The target is an N-acetyltransferase domain-containing protein from bacteria: MNVRVLTEEDVNDFRELRLKGLKTDSSAFGSTYERENNFTTEKFRQRLESSDSKFVVGGFCDEKLVCIATFIRNSGQKDKHKSMLVGMYCEKEYRGTGIAKGVVELILEKARNIEGLEIINLMVVSENLRAKTLYESFCFKKYGTEPKVMFDGLKYYDEDLMYLEF

The starting design is a minibinder of 79 residues: MPRREVYKQLFELLGQYQGEIYRLPGFFRSLYAEYQKRRGLPLTPLAFGDEFFLDVVDFAFDAYENDPELFDEILAVLQ

Modelled complex:
């Protein structure tokens, strides 16, 4: 098991895993497979562009990329102490193996080393007990629920708002 | 300026208006649909929820390259 920040060299594997998540776990994301399947490879490279304010962490099993999540720091003068974890997806077969935990661990390790950063936020579908349990194991706390964040044509999804203060 | 540097600068610029962007979802979704129509692209919405900001940055970059009029509208609503 290996966990690292992705680079542009990972773009094809990243695209493949991202699109798989949008197709198989569509309720977990506010984006859609239809939209992102039409993205160019260059647009996925732009998403992988790393900086102190944004990076993507990947979890690997036997050199296969199986888990991803994105860190974004807020840039405003009044909110640069805040950040977000977005786009968490792990392949079903690799859930419960510790890889998702490793991805979150690396994001938090890097976030704690960012001067002036105090809080990381996330949103998670209210019904996603597995993800909420994982985040709670890192001491993320729920502070609210946003109702009806998205509609998939059949069902509305609420999302829980969670945070971790460093 | 290389395209990667332009993207990085837009990410940082729009990041200064992240709160404003999240308060204007209807504006950005309407403007994006107009962009898609002008470009002959499928009409798919910007992401709902917490990935909305990333999509707005991508849209702004696409408009910067392909539709200066719409790019100017993005900047004007944030200024």
């Amino acid at each position: 098991m290996n966990v690292r920040v992705l680079t542009e060299e990972d773009v094809n594997d990243f695209r493949e895993l991202r699109l798989k998540g949008l197709k198989t776990d569509s309720s977990a994301f506010g984006s859609t497979y239809e939209r992102e399947n039409n993205f160019t490879t260059e647009k996925f490279r732009q998403r992988l562009e790393s900086s102190d304010s944004k990076f993507v962490v990947g979890g690997f099993c036997d050199e296969k990329l199986v888990c991803i999540a994105t860190f974004i720091r807020n840039s405003g003068q009044k909110d640069k102490h805040k950040s977000m974890l977005v786009g968490m997806y792990c392949e079903k077969e690799y859930r419960g193996t510790g890889i998702a935990k490793g991805v979150v661990e690396l994001i938090l390790e890097k976030a704690r080393n960012i001067e002036g950063l105090e809080i990381i936020n996330l949103m998670v579908v209210s019904e996603n007990l597995r993800a909420k349990t994982l985040y709670e194991s890192f001491c993320f706390k729920k502070y609210g629920t946003e109702p009806k964040v998205m509609f998939d044509g059949l069902k509305y999804y609420d999302e829980d708002l969670m945070y971790l203060e460093f | 300026m290389p395209r990667r540097e332009v993207y990085k600068q837009l990410f940082e610029l729009l990041g200064q208006y992240q709160g404003e962007i999240y308060r204007l979802p209807g504006f950005f979704r309407s403007l994006y649909a107009e962009y898609q129509k002008r470009r002959g692209l499928p009409l798919t919405p910007l992401a709902f929820g917490d990935e909305f900001f990333l999509d707005v940055v991508d849209f702004a970059f696409d408009a910067y390259e392909n539709d200066p009029e719409l790019f100017d509208e993005i900047l004007a609503v944030l200024q």

The site spans helices, strands and loops of the target. Its helices present charged and polar side chains, including Arg18, Arg35, Lys43, Gln46 and Arg47. Its strands supply the nonpolar Ile72, Met84, Val86 and Met123, and its loops offer hydrogen-bonding groups around Gly30, Ser53 and Ser75. The binder meets this surface with helix 1, helix 3, Tyr32 of helix 2, and the loop leading into helix 3.

All structures and outcomes here are computed, so a gain or loss describes the predicted quality of the interface, untested by experiment. Each mutant is made from the best design so far, called the working design, and is compared with it.

We begin with G49V, in the binder loop before helix 3, where Gly49 only grazes target Val149. The result is a large predicted loss, and the glycine stays. With valine, the binder can no longer be placed on the target with confidence. Glycine fits tight spaces and adopts backbone angles that a branched residue resists, so the loop may need either property.

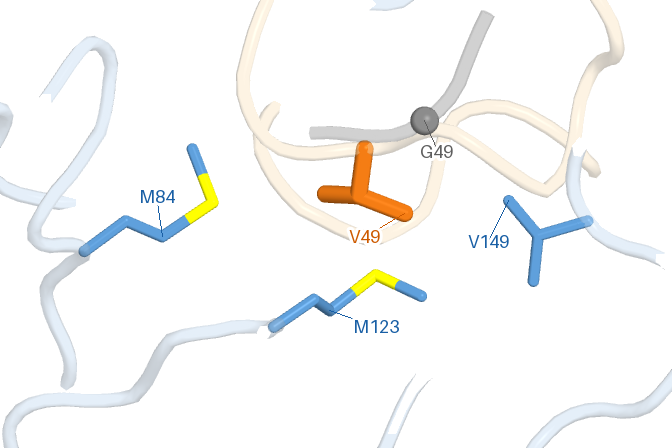
G49V is shown near target Met84, Met123 and Val149, with the old residue in gray, the new side chain in orange and the target residues in blue. The close-ups each come from a single predicted structure, whose polar contacts are dashed; a bond that most other predictions lack is treated as absent in the text.

Y22R replaces a tyrosine in binder helix 1 that has only marginal contact with target Met84. This brings a predicted gain, and Arg22 enters the working design. The arginine makes just as little contact with Met84, so the contacts do not explain the improvement.

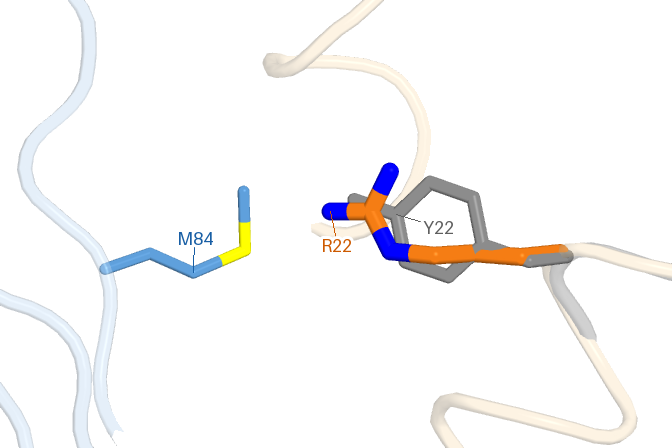
Y22R is shown beside target Met84.

The next mutant pairs Q18K with D55N. In binder helix 1, Gln18 rests against target Asn74. In helix 3, Asp55 forms salt bridges with target Arg35 and Arg47, while lying near the like-charged Glu36. Together the changes give a large predicted loss, and neither is kept.

Lys18 still rests on Asn74 and adds a hydrogen bond to it, while Asn55 holds the arginines through hydrogen bonds. Elsewhere, the bonds from helix 1 to target Ser75 rearrange, binder Phe11 leaves target Ser53, and binder Arg22 pairs with target Glu146. Removing a negative charge between arginines is a plausible cost, but the lysine could also be responsible.

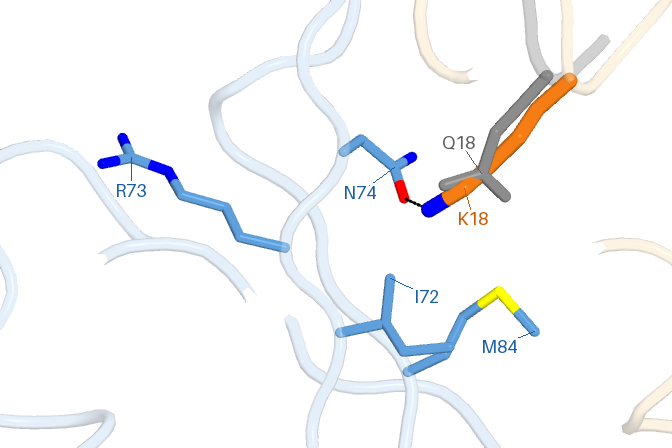
Q18K is shown among target Ile72, Arg73, Asn74 and Met84.

R4H and F48D also come together. Binder Arg4, early in helix 1, makes a salt bridge with target Glu8 and lies against Glu49, while the backbone of binder Phe48 hydrogen bonds to the backbone of target Gly30. The predicted loss is large, and the working design stands. No reliable bound arrangement emerges. Histidine is shorter than arginine and mostly uncharged, and aspartate brings a charge near the nonpolar target Val149 and Met150. Either might do harm, and this mutant cannot separate them.

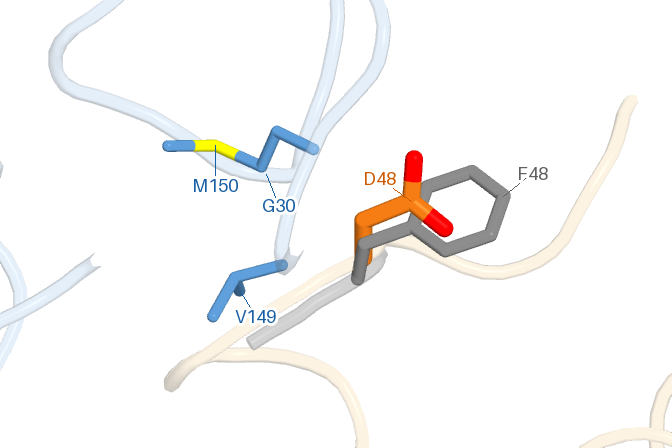
F48D is shown with target Gly30, Val149 and Met150.

Now consider D50P with D62R. Asp50 in the binder loop sits against target Val86 and Met123, and Asp62 in helix 3 forms a salt bridge with target Lys43. A large predicted loss follows, so both are dropped. The modelled complex is too uncertain to read contacts from. Proline restricts the backbone and removes its amide hydrogen, while arginine would put a positive charge beside Lys43, so each offers a possible explanation.

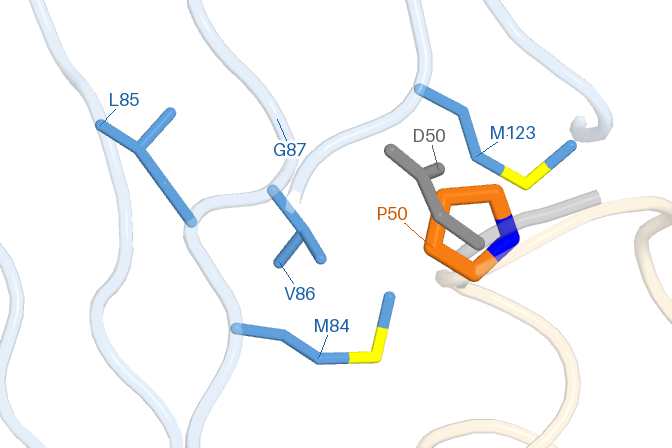
D50P is shown with target Met84, Leu85, Val86, Gly87 and Met123.

E12K reverses a charge in binder helix 1, where Glu12 hydrogen bonds to target Ser53 and Ser75. The prediction is essentially unchanged, and Glu12 is retained. Lys12 gives up those bonds and merely brushes Ser75. They evidently contribute little on balance, perhaps because water serves these polar groups about as well.

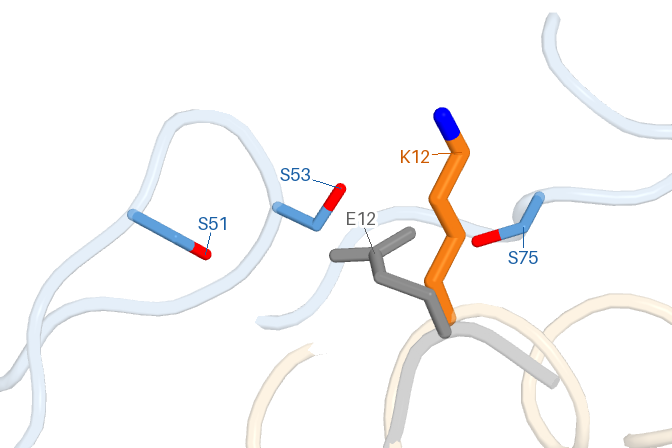
E12K is shown near target Ser51, Ser53 and Ser75.

G15T and F48S alter two binder residues that bond backbone to backbone with the target: Gly15 in helix 1 with Ser75, and Phe48 in the loop with Gly30. The pair yields a predicted gain, and both are carried forward.

The backbone bonds survive. Thr15 adds a further hydrogen bond to Ser75, and Ser48 settles against Gly30. Nearby, the backbone of binder Gln16 bonds to Ser75 and binder Gln18 bonds to the backbone of target Arg73, while Glu12 lets go of Ser75. A closer fit to the Ser75 loop may explain the gain, though this mutant alone cannot assign it to either change.

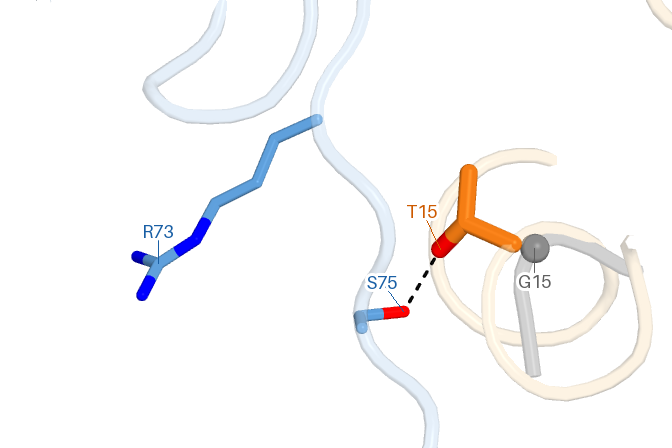
G15T is shown with target Arg73 and Ser75.

F61Y adds a hydroxyl to a ring in binder helix 3 that lies against target Gln46. There is no appreciable predicted gain or loss, so Phe61 remains. Tyrosine keeps the same packing, although a salt bridge between binder Arg3 and target Glu42 disappears. The shared ring seems sufficient for this contact.

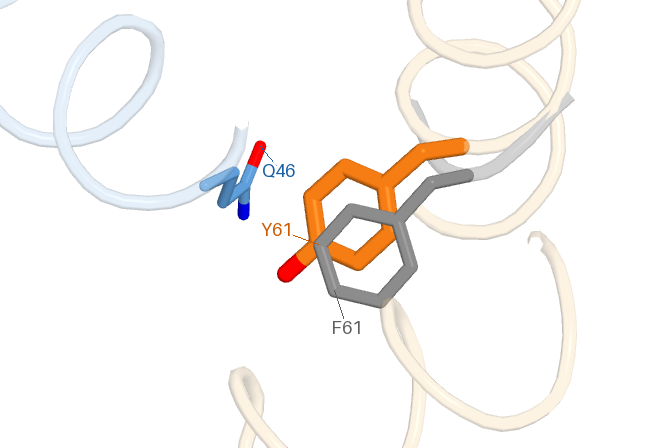
F61Y is shown beside target Gln46.

With F11N, a small polar side chain replaces the ring in binder helix 1 that rests on target Ser53 and Lys54. This mutant suffers a large predicted loss and is set aside. It has no dependable position on the target. Since only one residue changes, we can infer that Phe11 is an anchor, probably through a broad nonpolar surface that asparagine cannot supply.

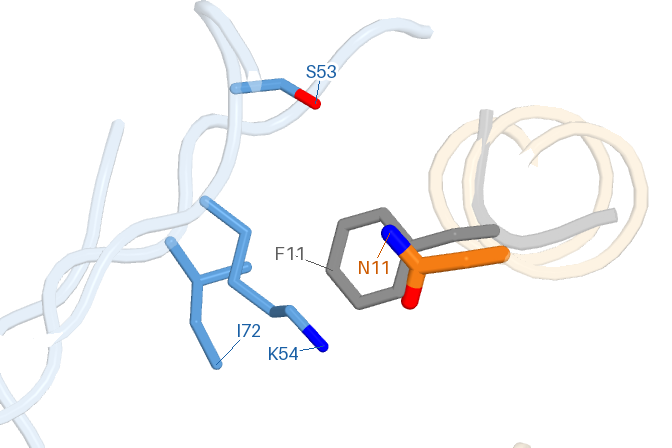
F11N is shown with target Ser53, Lys54 and Ile72.

S48F restores the original residue in the binder loop, where Ser48 touches target Gly30 and shares a backbone hydrogen bond with it. The prediction holds level, and the working design keeps Ser48. Phenylalanine loses the packing but preserves the backbone bond. This reversal separates the earlier pair: as position 48 does about equally well with either residue, G15T is the likely source of that gain.

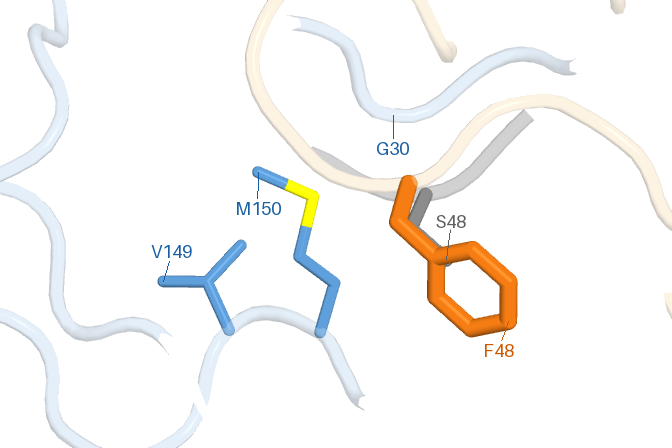
S48F is shown near target Gly30, Val149 and Met150.

Q18I replaces the glutamine in binder helix 1 that now hydrogen bonds to the backbone of target Arg73. The outcome is a large predicted gain, and Ile18 joins the working design. Isoleucine gives up that bond and nestles against target Asn74 and Met84. In the binder loop, Asp50 gains a hydrogen bond to the backbone of target Gly87, and Glu51 comes to rest against the same residue.

A nonpolar side chain probably suits Met84 better than an amide does, and it may help seat the loop as well. That reading fits the earlier loss with lysine here, although D55N clouds that comparison.

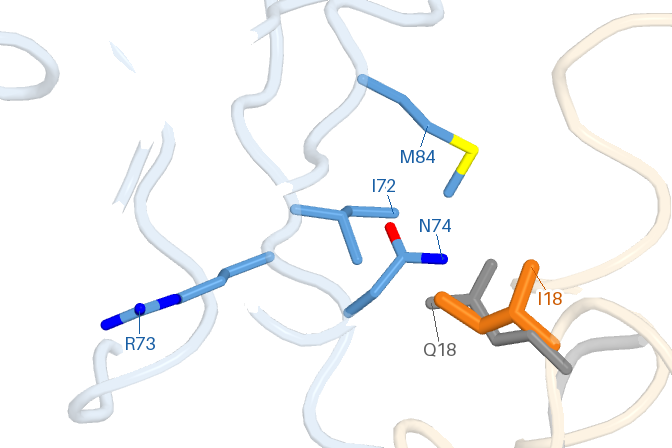
Q18I is shown among target Ile72, Arg73, Asn74 and Met84.

E12I returns to binder Glu12, which at this stage hydrogen bonds to target Ser51 and Ser53 and, through its own backbone, to Ser75. The predicted effect is negligible, and the change is not adopted. Ile12 keeps only the backbone bond. Binder Arg4 gains a salt bridge to target Glu42 and binder Tyr7 meets target Glu49, while binder Asp58 loses its packing against target Lys43. With glutamate, lysine and isoleucine all tolerated, this side chain appears to matter little.

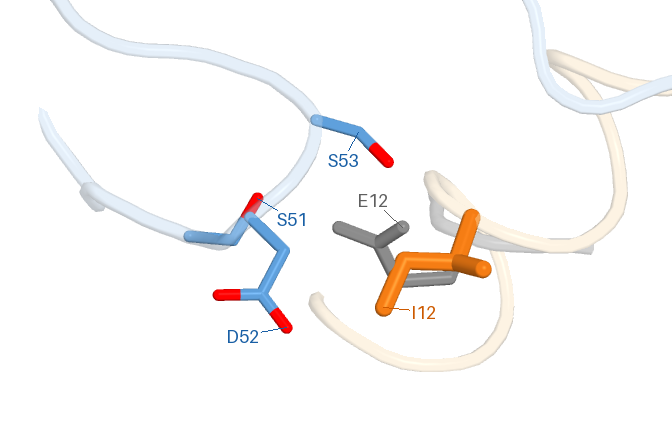
E12I is shown near target Ser51, Asp52 and Ser53.

D50E lengthens an acidic side chain in the binder loop by one methylene. Asp50 lies against target Val86 and Met123 and bonds to the backbone of Gly87. A predicted loss results, and aspartate stays. Glu50 keeps the same contacts, but binder Thr44 loses its packing with target Glu34, as does binder Glu51 with Gly87. The extra length may be accommodated by nudging the rest of the loop out of place.

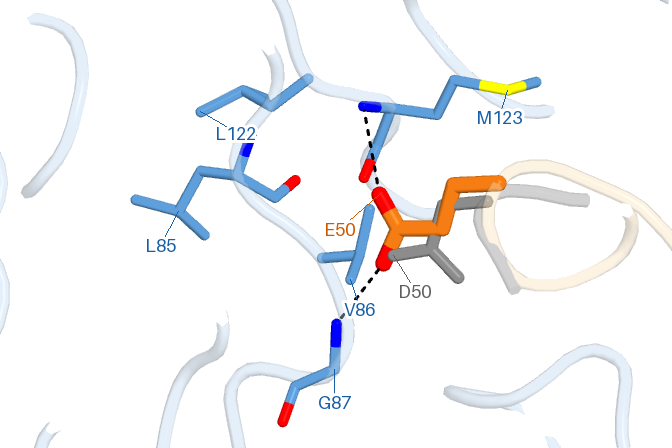
D50E is shown with target Leu85, Val86, Gly87, Leu122 and Met123.

In R4K, lysine replaces the binder arginine that now forms salt bridges with target Glu8 and Glu49 and lies along the latter. The mutant is predicted to be on a par with the working design, which keeps Arg4. Lys4 reproduces these contacts, suggesting that either long, positive side chain can serve this acidic patch.

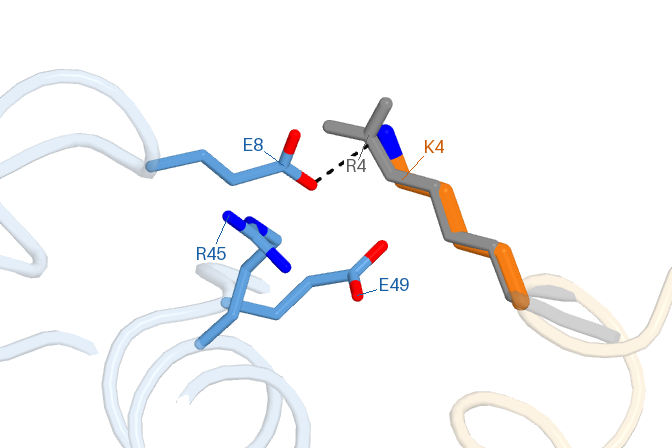
R4K is shown with target Glu8, Arg45 and Glu49.

F11W and A47R enlarge two binder side chains at once. Phe11 now sits against target Ser53, Lys54 and Ile72, and Ala47 in the loop touches target Ser31. The combination produces a large predicted loss and is discarded.

Trp11 stays against Lys54 and Ile72 and hydrogen bonds to Ser53, while Arg47 contacts target Gly30 as well as Ser31. However, binder Arg3 loses its salt bridge to target Glu42, and binder Glu12 its bonds to target Ser51 and the Ser53 backbone. Similar contacts were lost harmlessly before, so they are a weak explanation. Crowding by either larger residue is possible.

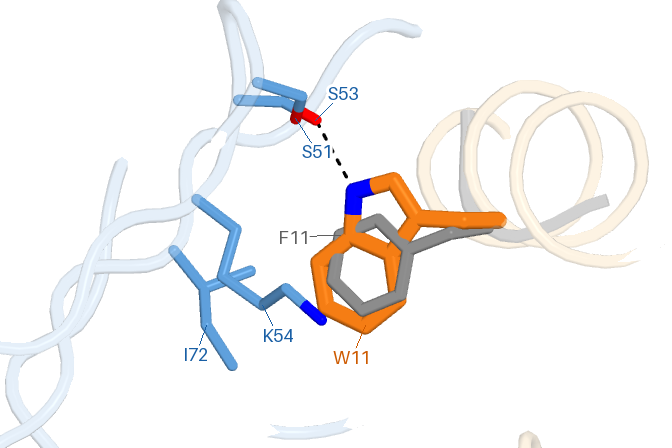
F11W is shown with target Ser51, Ser53, Lys54 and Ile72.

R22V puts a short, nonpolar residue in binder helix 1, where Arg22 skims target Met84. The prediction scarcely moves, and Arg22 remains. Valine makes no consistent contact with the target. The earlier gain at this position may therefore owe more to removing tyrosine than to adding a positive charge.

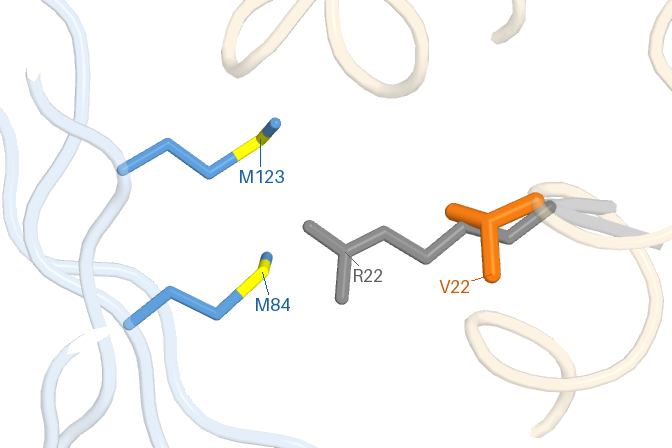
R22V is shown near target Met84 and Met123.

The best design overall carries G15T, Q18I, Y22R and F48S, and shows a large predicted gain over the start with a confidently modelled interface: MPRREVYKQLFELLTQYIGEIRRLPGFFRSLYAEYQKRRGLPLTPLASGDEFFLDVVDFAFDAYENDPELFDEILAVLQ

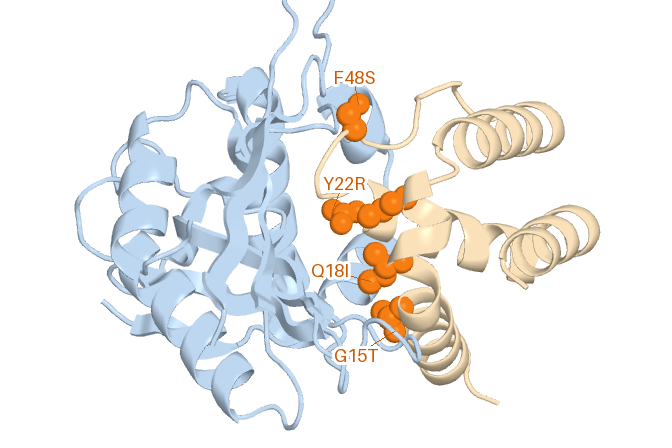
The final complex is shown with the target in pale blue, the binder in pale orange and the side chains from G15T, Q18I, Y22R and F48S as orange spheres.

For this target, the predictions favor a binder whose helix 1 combines nonpolar packing with bonds to the Ser75 loop. That means phenylalanine at position 11 against target Ser53, Lys54 and Ile72, isoleucine at 18 against Asn74 and Met84, and probably threonine at 15. In the binder loop they favor glycine at 49 and the shorter acid, aspartate, at 50, with the backbone of 48 bonded to target Gly30.

The favored design also matches the target's charges. Binder Glu51, Asp55, Asp58 and Asp62 face target Arg18, Arg35, Lys43 and Arg47, and arginine or lysine at binder position 4 faces target Glu8 and Glu49, though no mutant isolates the value of these charges. Positions 12, 22, 48 and 61 allow some choice of side chain.

The predictions argue against a small polar residue at 11, tyrosine at 22, valine at 49 and a longer acid at 50. They also disfavor Q18K with D55N, R4H with F48D, D50P with D62R, and F11W with A47R, with each warning applying to the pair.